The target was a bacterial ArnR1-like winged helix-turn-helix domain-containing protein: MSFENAARHNAAVRGYILRMLVRGYRGALAVRRISNDLVRNSMVTDPDIWEPLKYLYDMGFIEFTDKSVTPDKAYTRDGVARLTTKGVRFIENGGDTESGIDL

The starting design was a 63-residue minibinder: MSEFEKRFDELMERAAKASSARIVDELNDAYEAYTSSGPNESTDEAFNRALDEIARILERESQ

A model of the two together, with the target as the first chain:
């Protein structure tokens, strides 16, 4: 996959995760549920979705309800992800083109 | 906010605080079913029973 195609794919996965979280009650979803949906829709092949989770976490758009959970452990520790206020505002403003996230 | 939505809020906050992925998942399933079924007295009773069961599980897990 070319570098540009990978960047578009990564942006699509990140945006898909945020859109799923918006549909979650109070912005919260089990990481396992996010992963299962991504796999079912052929958006990822590895259910351990640590890379897109880390991107969103580092941007400050998601958090984990167990504060000892980090993106690299979130899938294996059966974590719960939740939108932050910053993440909610980003989505409500329609995102931005330089974010690396395709809403 | 309806009394039903208050129950969802309370249970979701407890489940998230306990970081119970199973219960968060069940609450999201119940909420999706609730919002897609429309208002109905018999379904409201069924949803309240589902929330009662979830509350019992959370109480057990938090002890």
């Amino acid at each position: 996959m070319s570098f540009e195609n990978a960047a578009r794919h990564n942006a699509a996965v990140r945006g898909y995760i945020l859109r799923m979280l918006v549909r979650g009650y109070r912005g919260a979803l089990a990481v396992r549920r996010i992963s299962n949906d991504l796999v079912r829709n052929s958006m990822v092949t590895d259910p351990d979705i640590w890379e897109p989770l880390k991107y969103l976490y580092d941007m400050g758009f998601i958090e984990f309800t167990d504060k000892s959970v980090t993106p690299d452990k979130a899938y294996t520790r059966d974590g719960v992800a939740r939108l932050t206020t910053k993440g909610v505002r980003f989505i409500e403003n329609g995102g931005d083109t330089e974010s690396g996230i395709d809403l | 906010m309806s009394e039903f939505e208050k129950r969802f809020d309370e249970l979701m906050e407890r489940a998230a605080k306990a970081s119970s992925a199973r219960i968060v998942d069940e609450l999201n399933d119940a909420y999706e079913a609730y919002t897609s079924s429309g208002p109905n007295e018999s379904t409201d009773e069924a949803f309240n029973r589902a929330l009662d069961e979830i509350a019992r599980i959370l109480e057990r897990e938090s002890q």

All structures and effects on binding described here came from computation rather than measurement.

The binder met the site with its first two helices. Binder F8, D9, M12 and Y31 gathered around the target's loop residue Y25, with D9 also forming a salt bridge to target R26. On helix 2, binder D25, D29 and E32 paired with target R33, V24 lay against target strand residues L29 and V80, and N28 hydrogen-bonded to the target backbone. Binder A16 and A21 rested on target loop residues T65 and D78, respectively.

The first step combined E5A, E13V, S19R and Y31K and was predicted to be deleterious. Binder Y31 had leaned on target Y25, and the backbone of E5 had hydrogen-bonded to it, while E13 and S19 only grazed the target. The variant could not be placed reliably. Losing an aromatic neighbour of target Y25 may have mattered, but no edit could be singled out.

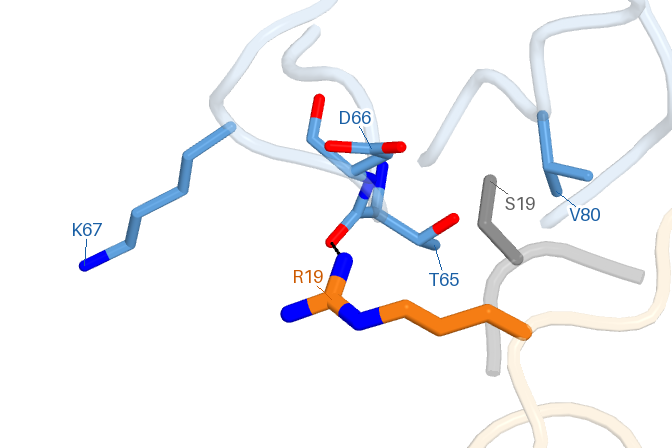
S19R is shown near target T65, D66, K67 and V80, with the old side chain gray, the new one orange and target residues blue. Each close-up shows one of several predicted models, with close polar atoms joined by dashes; the text goes by what most predictions agree on, which may be fewer bonds.

A16L, in helix 1, was predicted to be strongly beneficial. Alanine had touched target T65 and made a backbone hydrogen bond with it. Leucine instead reached target R26, and binder S19 gained a hydrogen bond to the backbone of target D66. Arginine has a nonpolar stem beneath its charged tip, which probably gave the longer side chain a surface to cover. This variant became the working design.

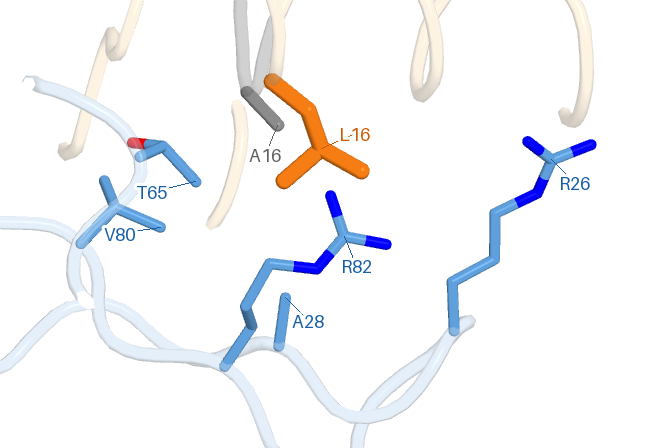
A16L is shown among target R26, A28, T65, V80 and R82.

The next step, D25L in helix 2, was predicted to be strongly deleterious. The aspartate had lain against target R33 and formed a salt bridge with it, and the leucine variant gave no dependable model of the complex. Leucine is roughly similar in shape but uncharged, so the lost pairing was a likely cause.

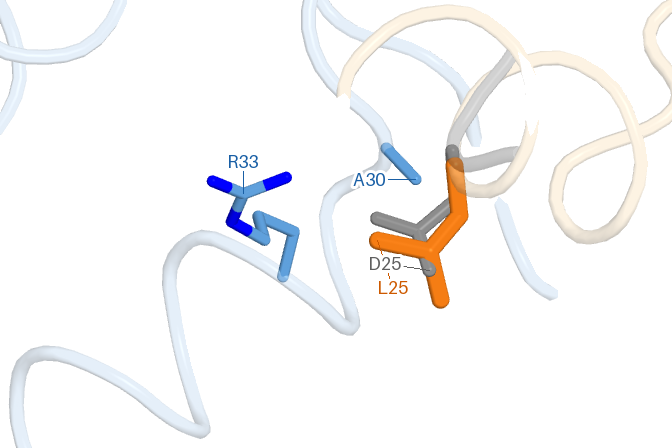
D25L is shown beside target A30 and R33.

L16F was predicted to be deleterious. The phenylalanine settled against target A28 and T65, giving up the contact that leucine had made with target R26. A rigid, flat ring apparently suited this space less well than a branched aliphatic chain, and the working design kept leucine.

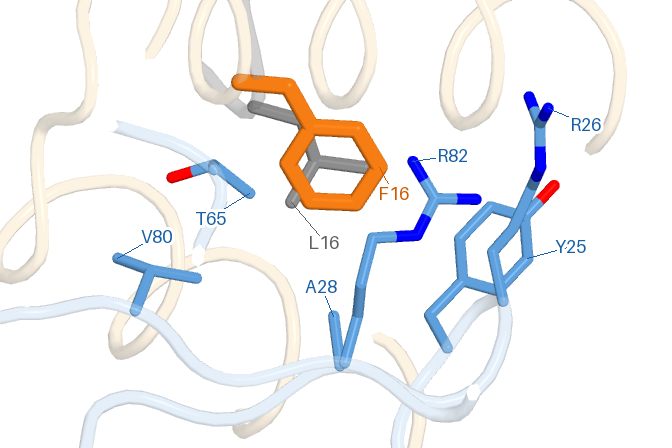
L16F is shown with nearby target residues, including R26, A28 and T65.

Together, D9F, A21W, D25Y and D29Y were predicted to be highly deleterious. The aspartates had formed salt bridges with target R26 and R33, and binder A21 had sat against target D78. No convincing arrangement remained. Removing charge partners for the arginines and adding bulky rings could each have contributed.

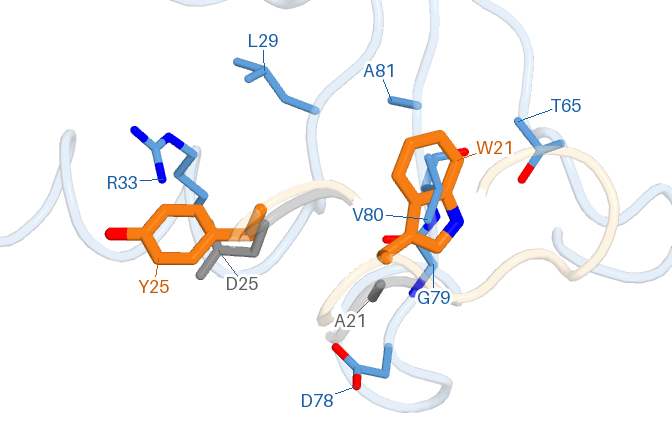
A21W and D25Y are laid onto the earlier design's pose, near target L29, R33, D78 and V80.

The combination of F8V, D9S, S19I and D29S was also predicted to be strongly deleterious. Binder F8 and D9 had flanked target Y25, D9 and D29 had paired with target R26 and R33, and S19 had hydrogen-bonded to target T65 and D66. With several parts of the interface altered and no reliable complex to inspect, the cause could not be narrowed down.

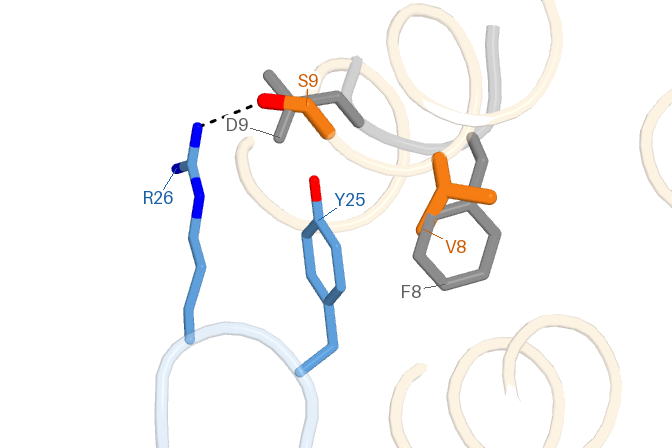
D9S and F8V are shown beside target Y25 and R26.

On its own, A21L was predicted to be strongly deleterious. This alanine near the start of helix 2 had fitted against target D78, and with leucine the binder had no well-defined placement. The position probably offered little room, and an acidic neighbour is a poor partner for a larger hydrophobic group.

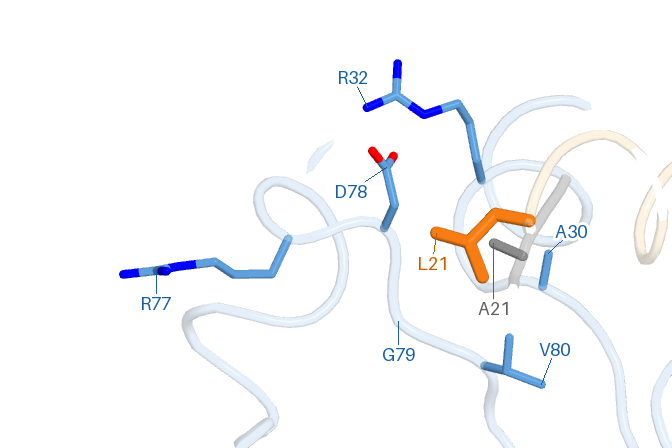
A21L is shown with target A30, R32 and R77 through V80.

S19N, in the loop between the binder's first two helices, was predicted to be deleterious. Asparagine retained most of serine's interactions with target T65 and D66 but lost the hydrogen bond to the T65 backbone. Hydrogen bonds depend on distance and angle, so the longer polar side chain may have matched this loop less exactly.

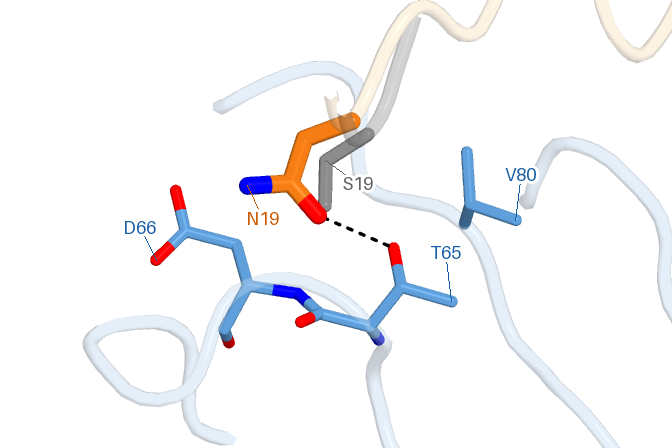
S19N is shown next to target T65, D66 and V80.

Back in helix 1, L16Y was predicted to be highly deleterious. Leucine had rested on target R26, whereas the tyrosine variant could not be positioned with confidence. Taken with the phenylalanine result, this suggested that the position tolerated rings poorly, with the hydroxyl perhaps adding crowding or a cost of burial.

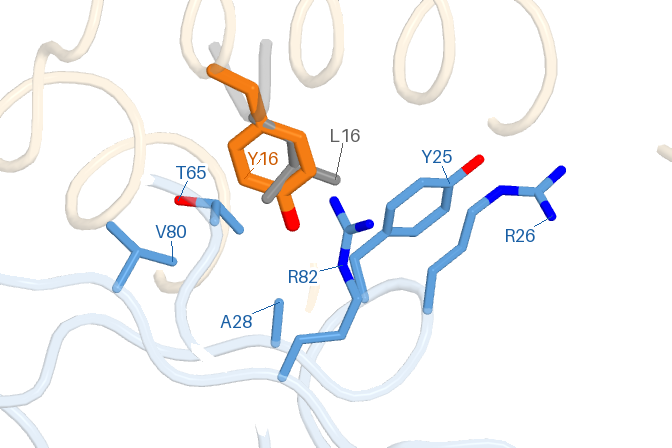
L16Y is shown among target residues including Y25, R26, A28 and T65.

D25Y was predicted to be deleterious. The tyrosine spread over target A30, R32 and R33 and hydrogen-bonded to target N36, while binder V24 and N28 gained contacts with target A30. However, the salt bridge to target R33 disappeared, and binder S19 lost its hold on target D66 and a hydrogen bond to T65. The new contacts apparently did not make up for those they displaced.

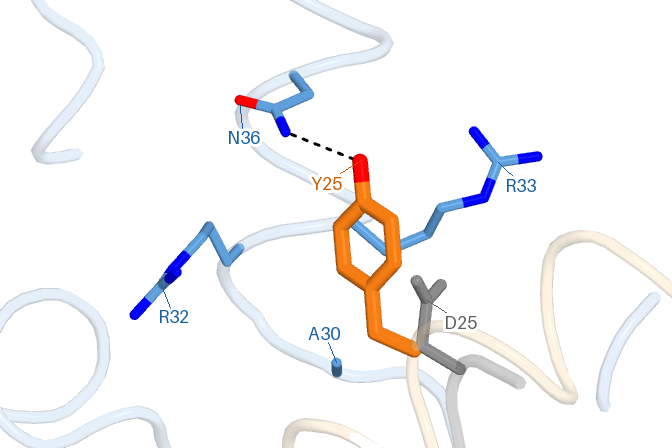
D25Y is shown with target A30, R32, R33 and N36.

The following step, F8H in helix 1, was predicted to be strongly beneficial. Histidine lay against target Y25 just as phenylalanine had, and binder L16 gained a contact with target T65. The smaller, more polar ring may have let the helix settle differently, though the contacts did not fully explain so large an effect. H8 joined L16 in the working design.

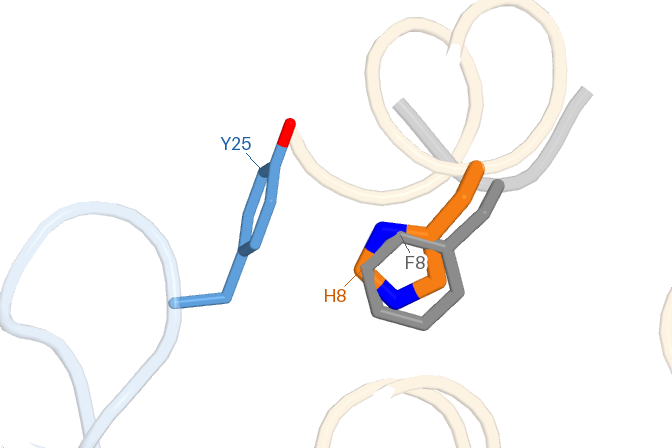
F8H is shown beside target Y25.

As a group, M12F, E13M, E26L and I57L were predicted to be beneficial. Binder M12 had touched only target Y25, whereas F12 extended across target Y25, R26 and A28. M13 replaced a salt bridge to target R26 with packing against it, and binder positions 26 and 57 made no lasting target contact before or after. The ring's broader coverage was a plausible contributor, but it was not tested alone. All four edits were carried forward.

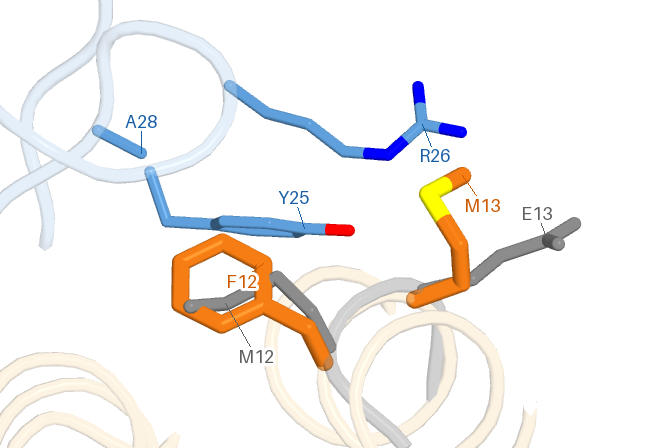
M12F and E13M are shown with target Y25, R26 and A28.

The loop edit S20P was predicted to be strongly deleterious. Serine had only brushed target V80, and proline made no persistent contact. The losses lay nearby, where binder S19 let go of target D66 and binder V24 left target L29. Proline restricts the backbone, so it probably reshaped a loop that positioned these neighbours.

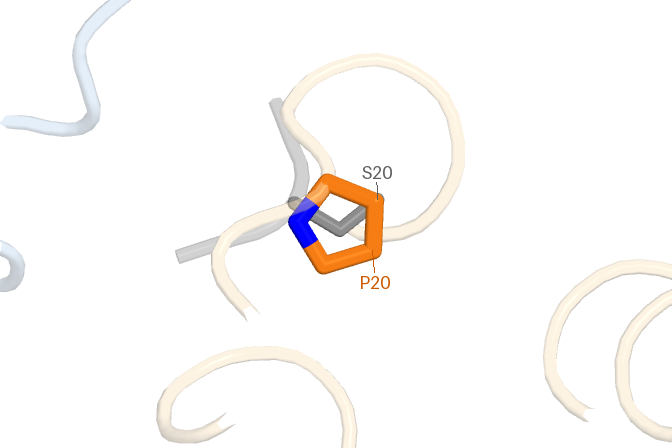
S20P is shown with no target residue close enough to be drawn.

A step combining M13I, S19A, A21V and D25M was predicted to be highly deleterious. It changed a residue lying on target R26, removed the hydroxyl facing target T65 and D66, enlarged the side chain beside target D78 and took a charge partner from target R33. No trustworthy complex emerged, in keeping with the earlier single edits at binder positions 19, 21 and 25.

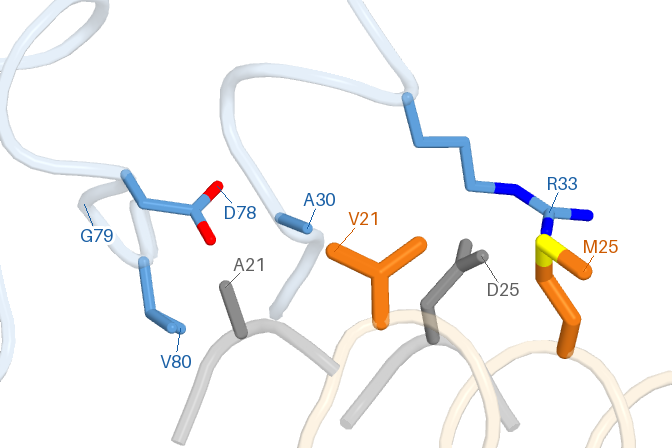
A21V and D25M are laid onto the earlier design's pose, near target A30, R33, D78 and V80.

D9I, F12M, S19A and Y31F were likewise predicted to be strongly deleterious. Binder D9, F12 and Y31 had all surrounded target Y25, D9 had paired with target R26, and S19 had engaged target T65 and D66. The variant's placement was uncertain. Lost polar interactions offered one explanation and the removal of the ring at position 12 another.

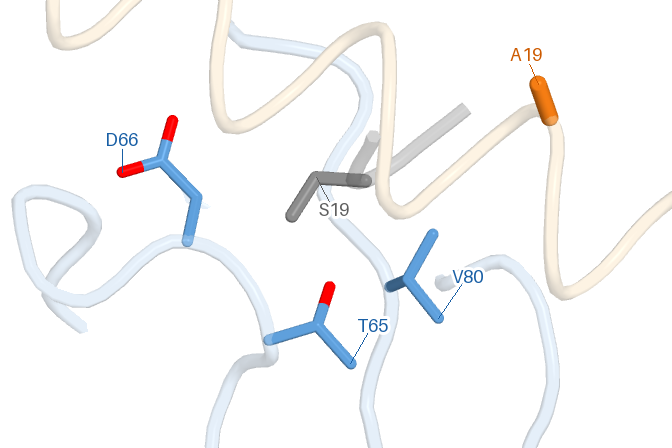
S19A is laid onto the earlier design's pose, beside target T65, D66 and V80.

In helix 2, V24P was predicted to be strongly deleterious. Proline kept valine's contact with target V80 but not with L29. Binder S20 and A21 made new contacts with target D78, and A21 also reached target A30, while S19 lost hydrogen bonds to target T65 and D66. Lacking a backbone amide hydrogen, proline may have distorted the start of the helix and shifted the adjoining loop.

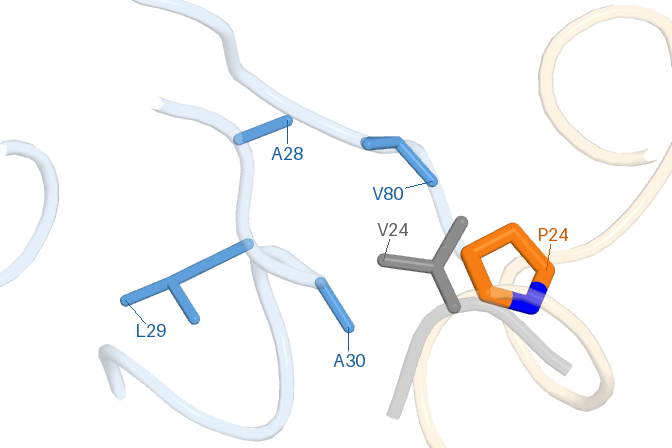
V24P is shown with target A28, L29, A30 and V80.

The set F12H, V24K, D25S and D29E was predicted to be highly deleterious. Binder F12 had covered target Y25, R26 and A28, V24 had met target L29 and V80, and both aspartates had paired with target R33. No clear binding arrangement was found. Placing lysine on a nonpolar patch while removing a nearby acid was plausibly costly, although the effects could not be separated.

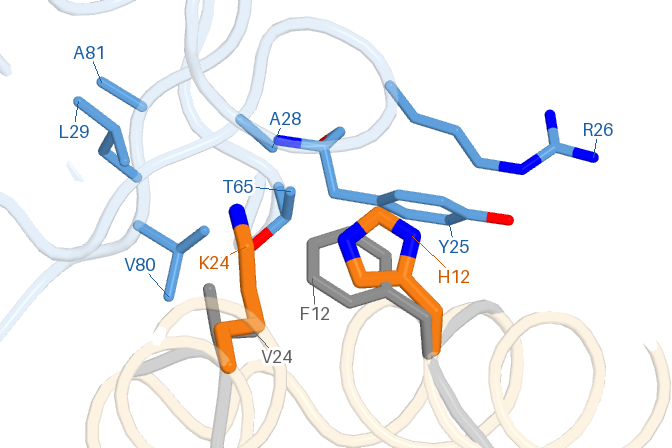
F12H and V24K are laid onto the earlier design's pose, near target Y25, R26, A28, L29 and V80.

M13E, S37D, N40S and R60A were together predicted to be neutral. Glutamate at binder position 13 restored the salt bridge to target R26 in place of methionine's packing, and the other positions had no stable contact with the target. Either way of meeting that arginine seemed acceptable in this combination. The working design stayed unchanged.

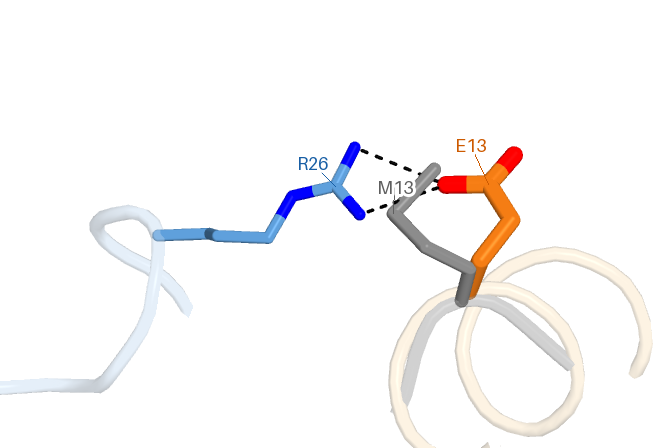
M13E is shown beside target R26.

Combining F12Y, S20R, D29E and E32Y was predicted to be deleterious. Binder Y12 hydrogen-bonded to the backbone of target Y25 and A28 but no longer packed against A28. Binder E29 preserved a salt bridge to target R33, and R20, like serine, only skimmed target V80. Binder Y32 lost the pairing with target R33, and V24 lost contact with target L29. These losses may have outweighed the new hydrogen bonds.

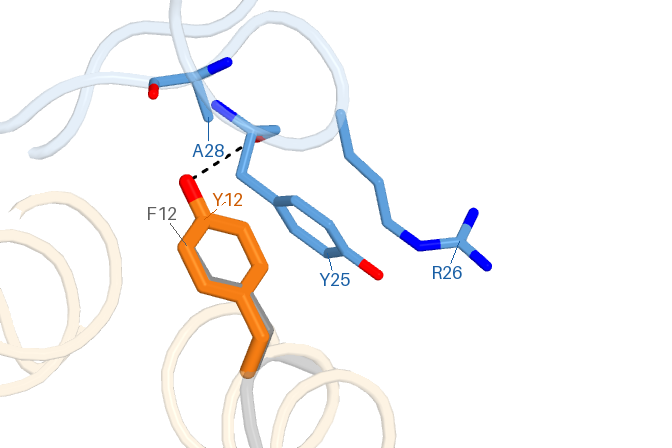
F12Y is shown with target Y25, R26 and A28.

The best design overall carried F8H, M12F, E13M, A16L, E26L and I57L. It was predicted to be far better than the start, and its interface was modelled with confidence.

Its sequence was: MSEFEKRHDELFMRALKASSARIVDLLNDAYEAYTSSGPNESTDEAFNRALDEIARLLERESQ

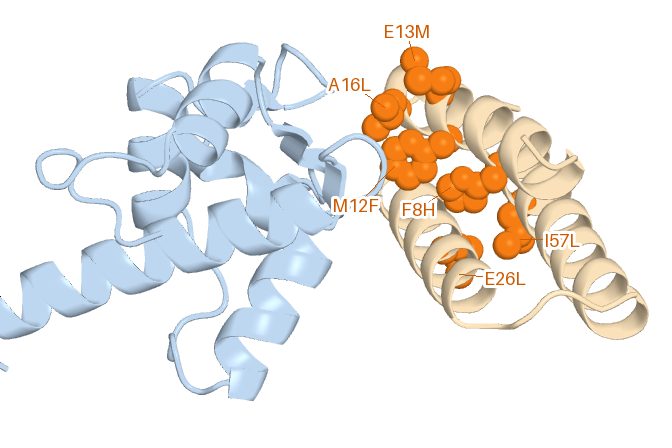
The whole final complex is shown with the target pale blue, the binder pale orange and the side chains that differ from the start as orange spheres.

Against this target, the predictions favored a helix 1 that enclosed target Y25 and R26 and reached T65. The clearest gains came from histidine at binder position 8 and leucine at 16, where alanine seemed too small and aromatic rings fitted less well. D9, F12 and Y31 completed this patch, though their support came only from grouped edits, and position 13 appeared to accept methionine or glutamate.

Elsewhere, the predictions favored serine at binder position 19 to hydrogen-bond with target T65 and D66, a small alanine at 21 beside target D78, and valine at 24 on target L29 and V80. They also favored acidic residues at 25, 29 and 32 around target R33, with the most direct evidence for D25. Binder N28 supplied hydrogen bonds to the target backbone but was never varied. The changes to avoid were trading those acids for hydrophobic bulk, enlarging positions 19 or 21, and putting proline at 20 or 24.